# Minibinder substitutions against an HNH endonuclease

Target, an HNH endonuclease: MINRICSRCGRILPVGERCSCQPAYRRDYNKFRRDKKIANFRASAEWRRVRQQVIERDNGTDQYVLHTTGELRPGFSVHHILPLSTPEGWEARLSMDNLITLSDDTHSSIEYRYKTKFKDVLQQELREIVQRVTEDRARDIAGD

Starting minibinder: MSDDEQREELERLRYELLDYLKKNPGASEEERRAYFEKMLPRVSEEFRPQMVRIFKAWGEFIAERAARRRQ

A model of the two together, with the target as the first chain:
Amino acid sequence: MINRICSRCGRILPVGERCSCQPAYRRDYNKFRRDKKIANFRASAEWRRVRQQVIERDNGTDQYVLHTTGELRPGFSVHHILPLSTPEGWEARLSMDNLITLSDDTHSSIEYRYKTKFKDVLQQELREIVQRVTEDRARDIAGD
Amino acid sequence: MSDDEQREELERLRYELLDYLKKNPGASEEERRAYFEKMLPRVSEEFRPQMVRIFKAWGEFIAERAARRRQ
Repeated sequence: MINRICSRCGRILPVGERCSCQPAYRRDYNKFRRDKKIANFRASAEWRRVRQQVIERDNGTDQYVLHTTGELRPGFSVHHILPLSTPEGWEARLSMDNLITLSDDTHSSIEYRYKTKFKDVLQQELREIVQRVTEDRARDIAGD
Repeated sequence: MSDDEQREELERLRYELLDYLKKNPGASEEERRAYFEKMLPRVSEEFRPQMVRIFKAWGEFIAERAARRRQ
């Protein structure tokens, strides 16, 4: 492996690789703007309304525990399957298909697992659960 | 009452309801409704429709699960 020294920050990195310092100040500025945007969204009446709709769809019940173990556990948190910090998650921030009700304990566990190599598998599992819940709810409403 | 206090009380009431339903799987629909009607005034008005929906959904889930065990 042939290395070079970045002329801007002095870090040693492989030849041909872009140094992470090049966007450093841009990353900090963009993170600040993104964090403020997400905080404003979470305080919005729009989010509160959609959050309540998701909890109502999910019958106030942790959907992950329900579909993986068959047990009832009250759910009070609403999780964005595609995270708000990503462009796709931001676009889907109010989409019921991107939202799932969890208990606080399950939500914390899932956020930890999102930091592992199993994130994509977990996201797909959550999407499939929401699809089943949505289809079941549509049948219940139609049968009324 | 603050938003945090309302949330904590709602969480307590949901756990209380679930505990009742699990401990009384043989209760009639009328008995379950009577219990729930005594609980409902403790739920803030904003969240009562949600609590009604939870009561129905959890009652049906437990009843369906009990029926499957008998088969």

All structures and binding outcomes here were predicted by computer, not measured.

## Around the target's Leu72 and Pro74

The first mutant changed binder Phe61 to His in helix 3, where the phenyl ring had rested against target Leu66 and Leu72. Predicted binding was essentially unchanged, and the starting design remained the best so far. Histidine reached both leucines and hydrogen-bonded to the backbone of target Gly70, so a more polar ring appeared to serve about as well.

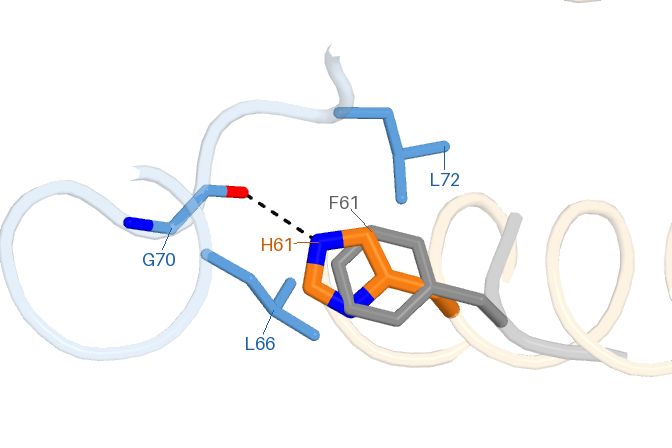
Binder Phe61 to His beside target Leu66, Gly70 and Leu72, with the old side chain gray, the new one orange and target residues blue. In every panel, a dashed line is a polar contact in that particular model; the text counts only contacts that most of the models share.

Next came Tyr15 to Trp in binder helix 1, with Arg65 to Asn in helix 3. The tyrosine had touched target Pro74 and Phe76, and the arginine had formed a salt bridge with target Glu71. The pair was predicted to impair binding. Tryptophan kept only Pro74, while the short, neutral asparagine merely grazed target Gly70. Either loss could have been responsible.

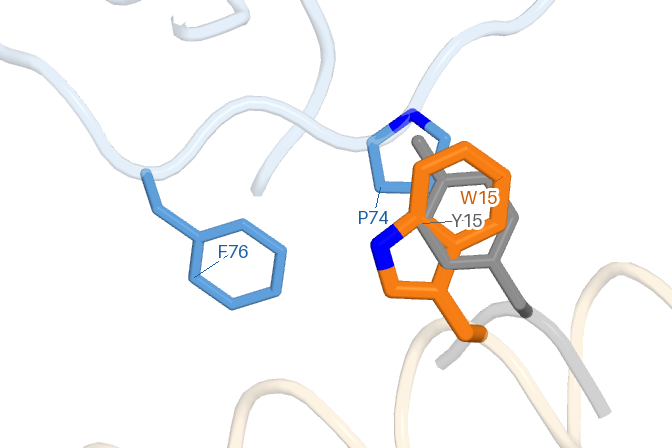
Binder Tyr15 to Trp, with target Pro74 and Phe76.

Binder Leu18 to Phe, in helix 1, was combined with Arg65 to Glu. Leu18 had lain against target Leu72 and Pro74, and Arg65 had paired with Glu71. Together they were predicted to impair binding severely. Phenylalanine lost Leu72, and glutamate found no stable partner. An acid near the target's Glu71 may have been repelled, though its share of the effect was not isolated.

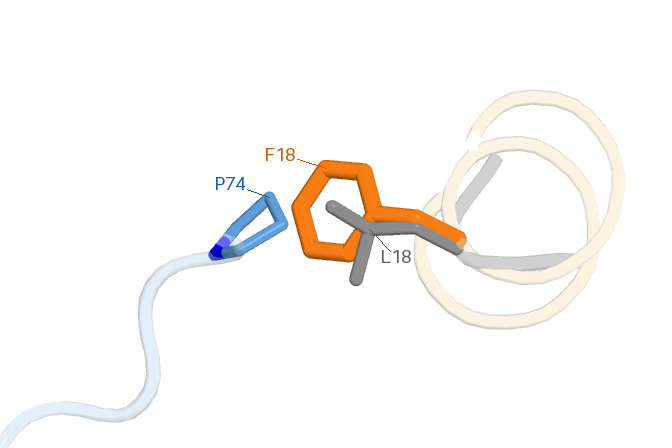
Binder Leu18 to Phe beside target Pro74, with the old binder laid onto the new pose.

## At the target's Asn59 and Phe76

Binder Ile54 to Phe altered a helix 3 residue that sat against target Asn59 and Gly60. This substitution alone was predicted to impair binding greatly, and the binder could no longer be placed reliably. Glycine has no side chain and lets a partner approach the backbone closely, which probably left little room for a ring.

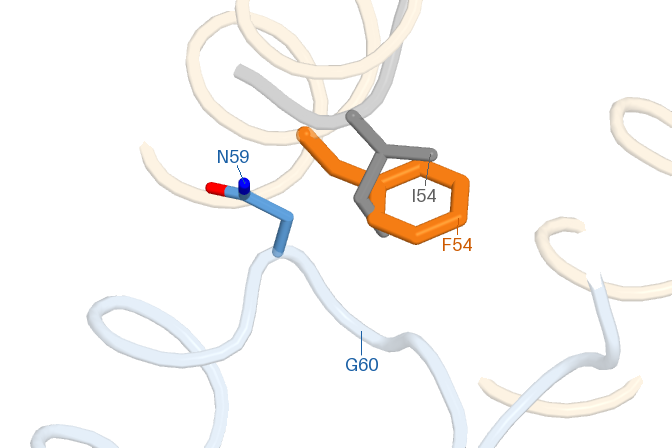
Binder Ile54 to Phe, with target Asn59 and Gly60.

In binder helix 1, Glu11 to Ala removed an acid that touched target Phe76 and lay near the like-charged target Asp104. The prediction was for impaired binding. Alanine still reached Phe76, but glutamate's longer chain may have covered the ring better, outweighing any repulsion.

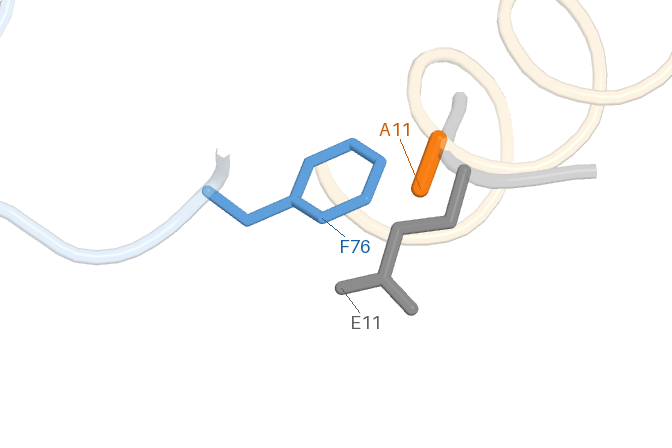
Binder Glu11 to Ala, with target Phe76.

## Along binder helix 3

Another mutant joined Gln50 to Leu with Ile62 to Met. Binder Gln50 had only brushed target Gln52 and Ile55, whereas Ile62 had leaned on target Leu72. This combination was predicted to impair binding. Leu50 settled against target Ile55 and Glu56, but Met62 scarcely reached Leu72, and binder Arg53 lost its salt bridge to Glu56. The losses may have masked a useful contact at position 50.

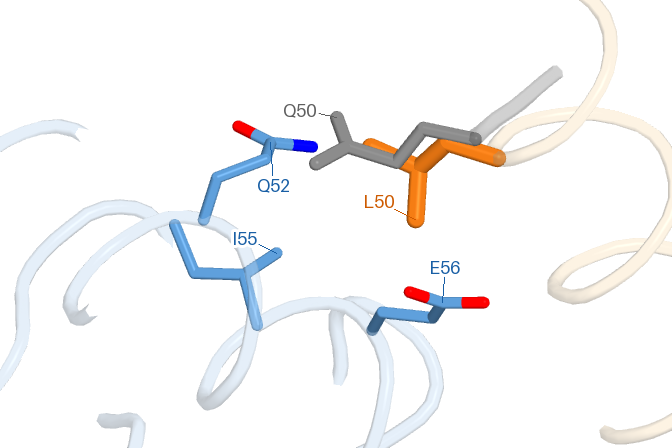
Binder Gln50 to Leu, with target Gln52, Ile55 and Glu56.

Binder Phe47 to Ile was tried with Ile54 to Leu. Phe47 had made glancing contact with target Gln52, and Ile54 had met Asn59 and Gly60. Binding was predicted to be badly impaired, with no dependable placement of the binder. Leucine matches isoleucine in size but branches farther from the backbone, so shape may have mattered at 54, although position 47 could also have contributed.

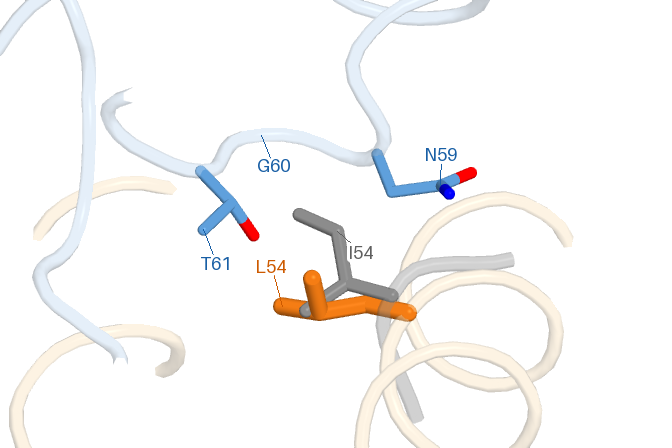
Binder Ile54 to Leu, with target Asn59, Gly60 and Thr61.

Binder Arg53 to Trp came with Ala57 to Thr. The arginine had lain along target Glu56 and formed a salt bridge with it, despite the nearby positive charge of target Arg137; the alanine had touched target Asn59. A large impairment of binding was predicted, and the complex became uncertain. Crowding by tryptophan or by branched threonine was plausible, but there were no trustworthy contacts to check.

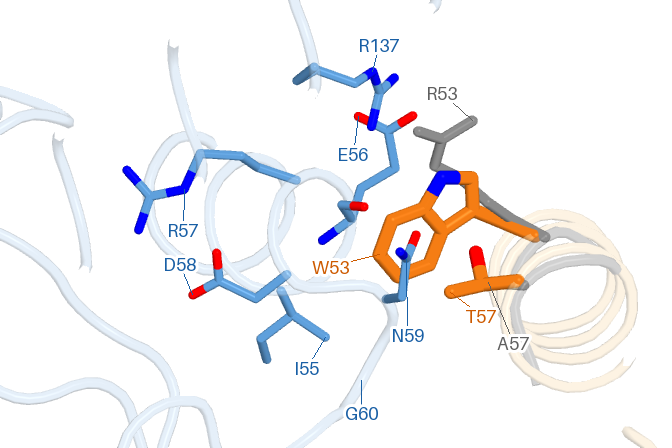
Binder Arg53 to Trp and Ala57 to Thr, laid onto the earlier design's pose, with target Ile55 through Gly60 and Arg137.

Arg53 to Tyr was then paired with Trp58 to Ser. Binder Arg53 had engaged target Glu56, while Trp58 had hydrogen-bonded to target Thr61 and covered Leu72 and Pro74. These substitutions were predicted to impair binding sharply, and no convincing arrangement emerged. Serine was presumably too small to replace the indole's nonpolar surface, though the arginine was gone too.

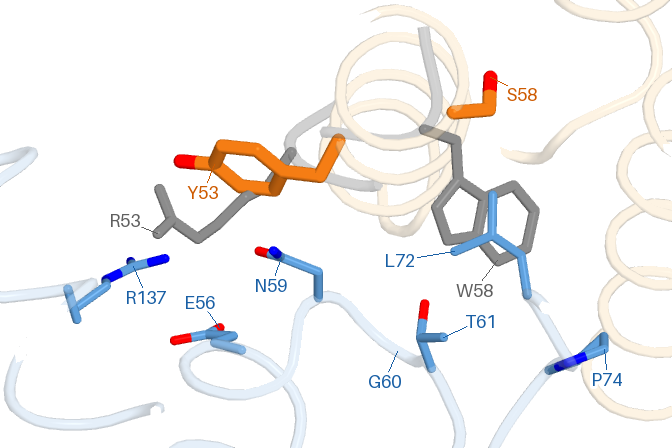
Binder Arg53 to Tyr and Trp58 to Ser, with nearby target residues including Glu56, Thr61, Leu72 and Pro74.

The same binder positions, facing target Glu56 and the Thr61, Leu72 and Pro74 patch, received Arg53 to Ala and Trp58 to Glu. Here too, binding was predicted to be heavily impaired, and the binder's position was unresolved. Burying a carboxylate against leucine and proline would be costly, but the two substitutions could not be judged separately.

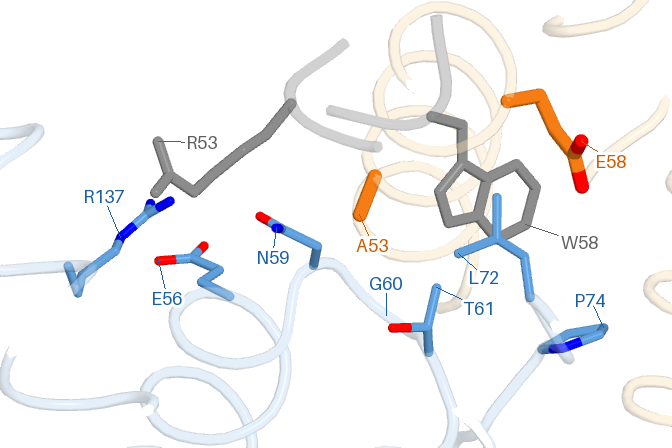
Binder Arg53 to Ala and Trp58 to Glu, with nearby target residues including Glu56, Thr61, Leu72 and Pro74.

## Binder helix 1 and the target's Leu72 to Phe76 stretch

Lys22 to Asp in binder helix 1 accompanied Gln50 to Gly in helix 3. Both original residues had made only light contact, Lys22 with target Leu72 and Gln50 with target Gln52 and Ile55. The mutant was predicted to leave binding about the same and was not kept. The binder shifted: Asp22 met target Pro74, and Gly50 had no lasting contact. Binder Glu11 and Arg14 left target Phe76, while Glu11 formed a salt bridge with target Arg51, and binder Arg7 and Leu10 reached Gln52. Gains and losses apparently balanced.

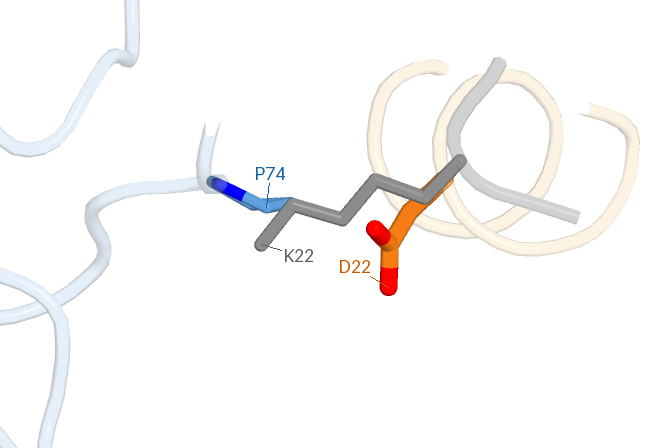
Binder Lys22 to Asp beside target Pro74, with the old binder laid onto the new pose.

Binder Arg14 to Gln replaced a side chain that touched target Phe76 and hydrogen-bonded to the backbone of Gly75. It was predicted to improve binding, and this mutant became the best design so far. Glutamine kept Phe76 but lost the hydrogen bond, so the contacts did not explain the gain. A shorter, neutral residue may have been easier to bury beside the ring.

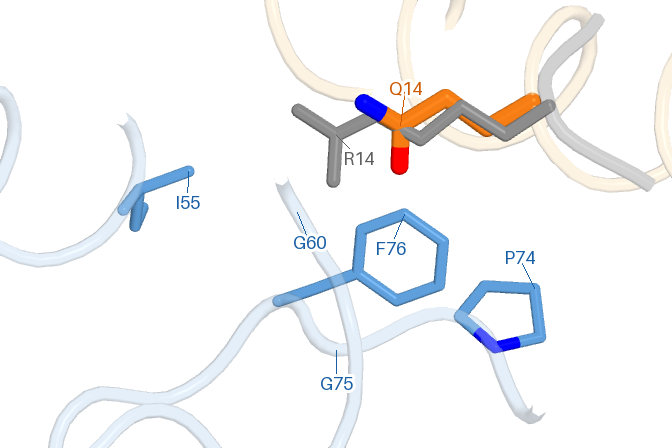
Binder Arg14 to Gln, with target Ile55, Gly60, Pro74, Gly75 and Phe76.

With Gln14 in place, binder Glu11 to Asp shortened the acid lying against target Phe76. Though conservative, the substitution was predicted to impair binding drastically. Aspartate still touched Phe76 and binder Gln14 gained target Pro74, but binder Ile54 lost Asn59. As with alanine, reduced reach may have mattered, and aspartate also favors helices less than glutamate does.

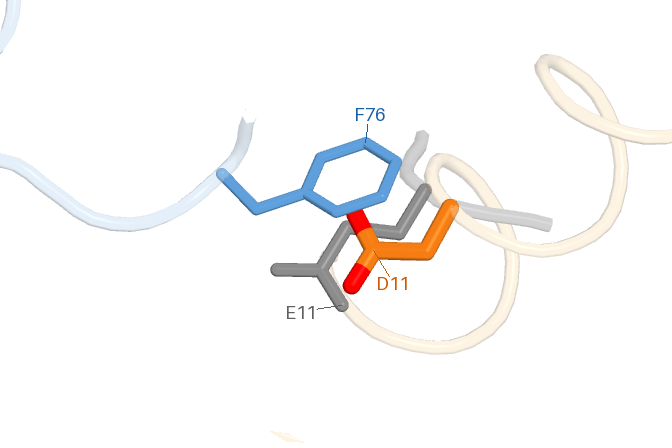
Binder Glu11 to Asp, with target Phe76.

Binder Glu11 to Phe and Tyr15 to Leu changed two neighbors of target Phe76, of which Tyr15 also touched Pro74. The pair was predicted to impair binding substantially, leaving no credible model of the complex. Added bulk at 11 or the missing ring at 15 could have spoiled the fit.

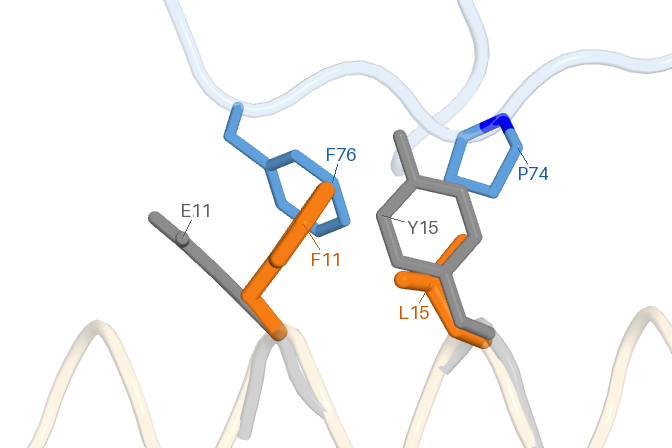
Binder Glu11 to Phe and Tyr15 to Leu, laid onto the earlier design's pose, with target Pro74 and Phe76.

## Across both binder helices

In helix 3, binder Phe47 to Glu was combined with Gln50 to Phe. In the best design so far, Phe47 skimmed target Gln52 and Gln50 hydrogen-bonded to it. Binding was predicted to improve, and both substitutions were carried forward alongside Gln14. Phe50 lay against target Ile55 and Glu56, while Glu47 had no persistent partner. Binder Lys22 gained a hydrogen bond to the target's Leu72 backbone, and Arg53 traded its Glu56 salt bridge for a hydrogen bond to Asn59. Binder Ile54 lost Gly60, and Ala57 lost Asn59. Nonpolar contact at 50 was a plausible source of the gain, but neither substitution was tested alone.

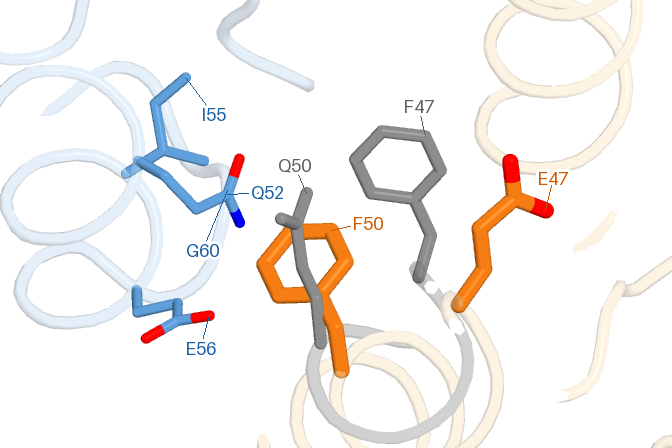
Binder Gln50 to Phe and Phe47 to Glu, with target Gln52, Ile55, Glu56 and Gly60.

On this background, binder Glu11 to Ala was paired with Trp58 to Tyr. Glu11 had touched target Phe76, and Trp58 had engaged Thr61, Leu72 and Pro74. The mutant was predicted to impair binding severely. Alanine retained Phe76; tyrosine kept the Thr61 hydrogen bond and Leu72 but missed Pro74. Binder Tyr15, Lys22 and Ile54 also lost contacts. The smaller ring may have compounded the cost seen earlier with Ala11.

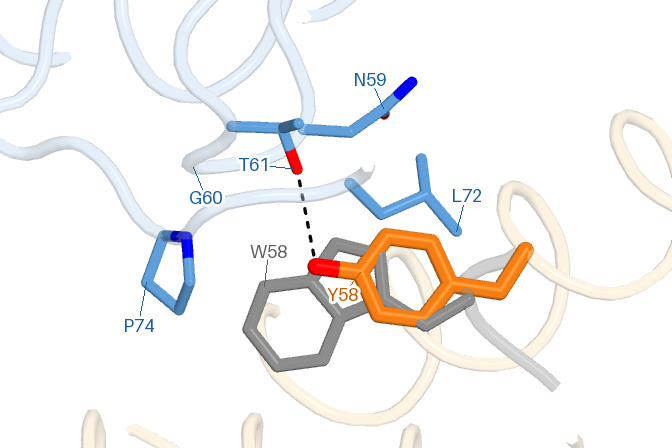
Binder Trp58 to Tyr, with target Asn59, Gly60, Thr61, Leu72 and Pro74.

Binder Glu11 to Tyr came with Leu18 to Val. Glu11 had adjoined target Phe76, and Leu18 now spanned target Leu72, Arg73 and Pro74. Predicted binding was greatly impaired, and the binder's placement became unreliable. Valine may have fallen short of the loop, or tyrosine may have crowded Phe76.

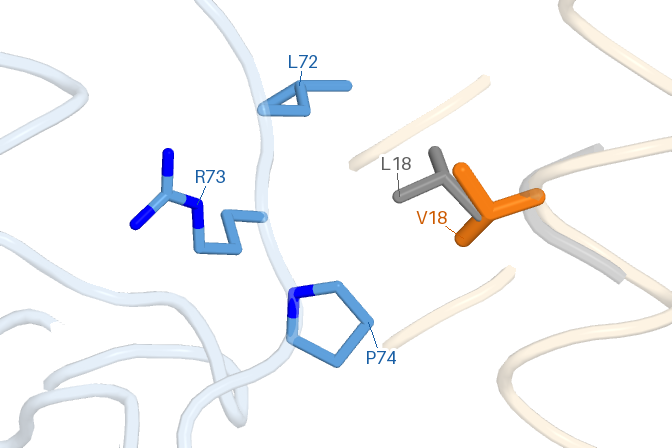
Binder Leu18 to Val, laid onto the earlier design's pose, with target Leu72, Arg73 and Pro74.

Binder Ile54 to Thr kept the branching but added a hydroxyl at the contact with target Asn59. This was predicted to impair binding strongly. Threonine hardly reached Asn59 and Gly60. Binder Arg7 gained a salt bridge with target Asp104, but Tyr15 lost Phe76, Phe50 lost Glu56 and Arg53 lost its bond to Asn59. Taken with the phenylalanine and leucine mutants, this suggested a need for isoleucine's particular shape and nonpolar surface.

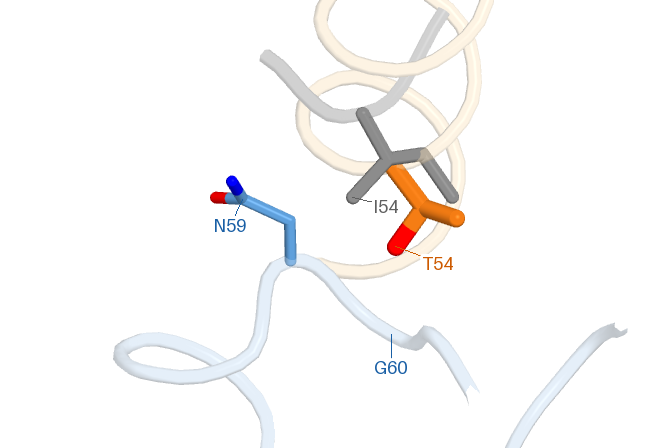
Binder Ile54 to Thr, with target Asn59 and Gly60.

## The interface as a whole

The best design overall carried Arg14 to Gln, Phe47 to Glu and Gln50 to Phe. Its interface was modelled with confidence, and its predicted binding was far better than the starting design's.

Final minibinder: MSDDEQREELERLQYELLDYLKKNPGASEEERRAYFEKMLPRVSEEERPFMVRIFKAWGEFIAERAARRRQ

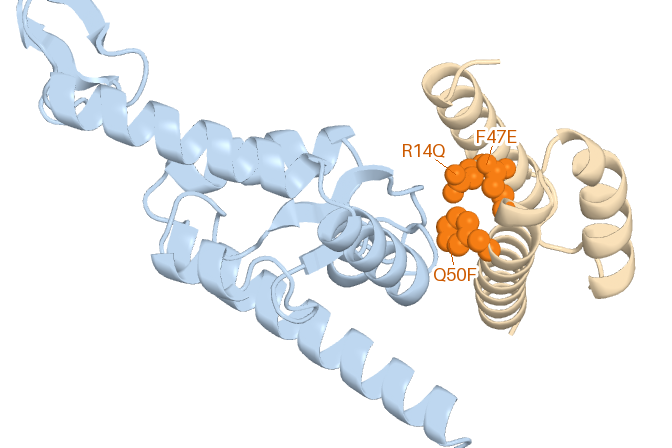
The final complex, with the target pale blue, the binder pale orange and side chains that differ from the start as orange spheres.

The predictions favored close, largely nonpolar coverage of the target's Leu72, Pro74 and Phe76. Binder Tyr15, Leu18, Trp58 and Ile62 supplied it, with Trp58 also hydrogen-bonding to target Thr61, though these positions were changed only in pairs. Beside Phe76, single substitutions favored glutamate at binder position 11 and glutamine over arginine at 14. Position 61 accepted either phenylalanine or histidine against target Leu66 and Leu72.

Along helix 3, the predictions favored Ile54 against target Asn59 and, together with Glu47, Phe50 against target Ile55 and Glu56. Binder Arg53 and Arg65 appeared worth keeping as polar partners for the target's Glu56 and Asn59 region and for Glu71, respectively, although the Glu56 salt bridge itself was dispensable. The clearest things to avoid were a shorter side chain at 11 and an aromatic or small polar residue at 54. Less directly, the predictions argued against rings at 11, anything smaller than tryptophan at 58, and an acid facing the target's Glu71.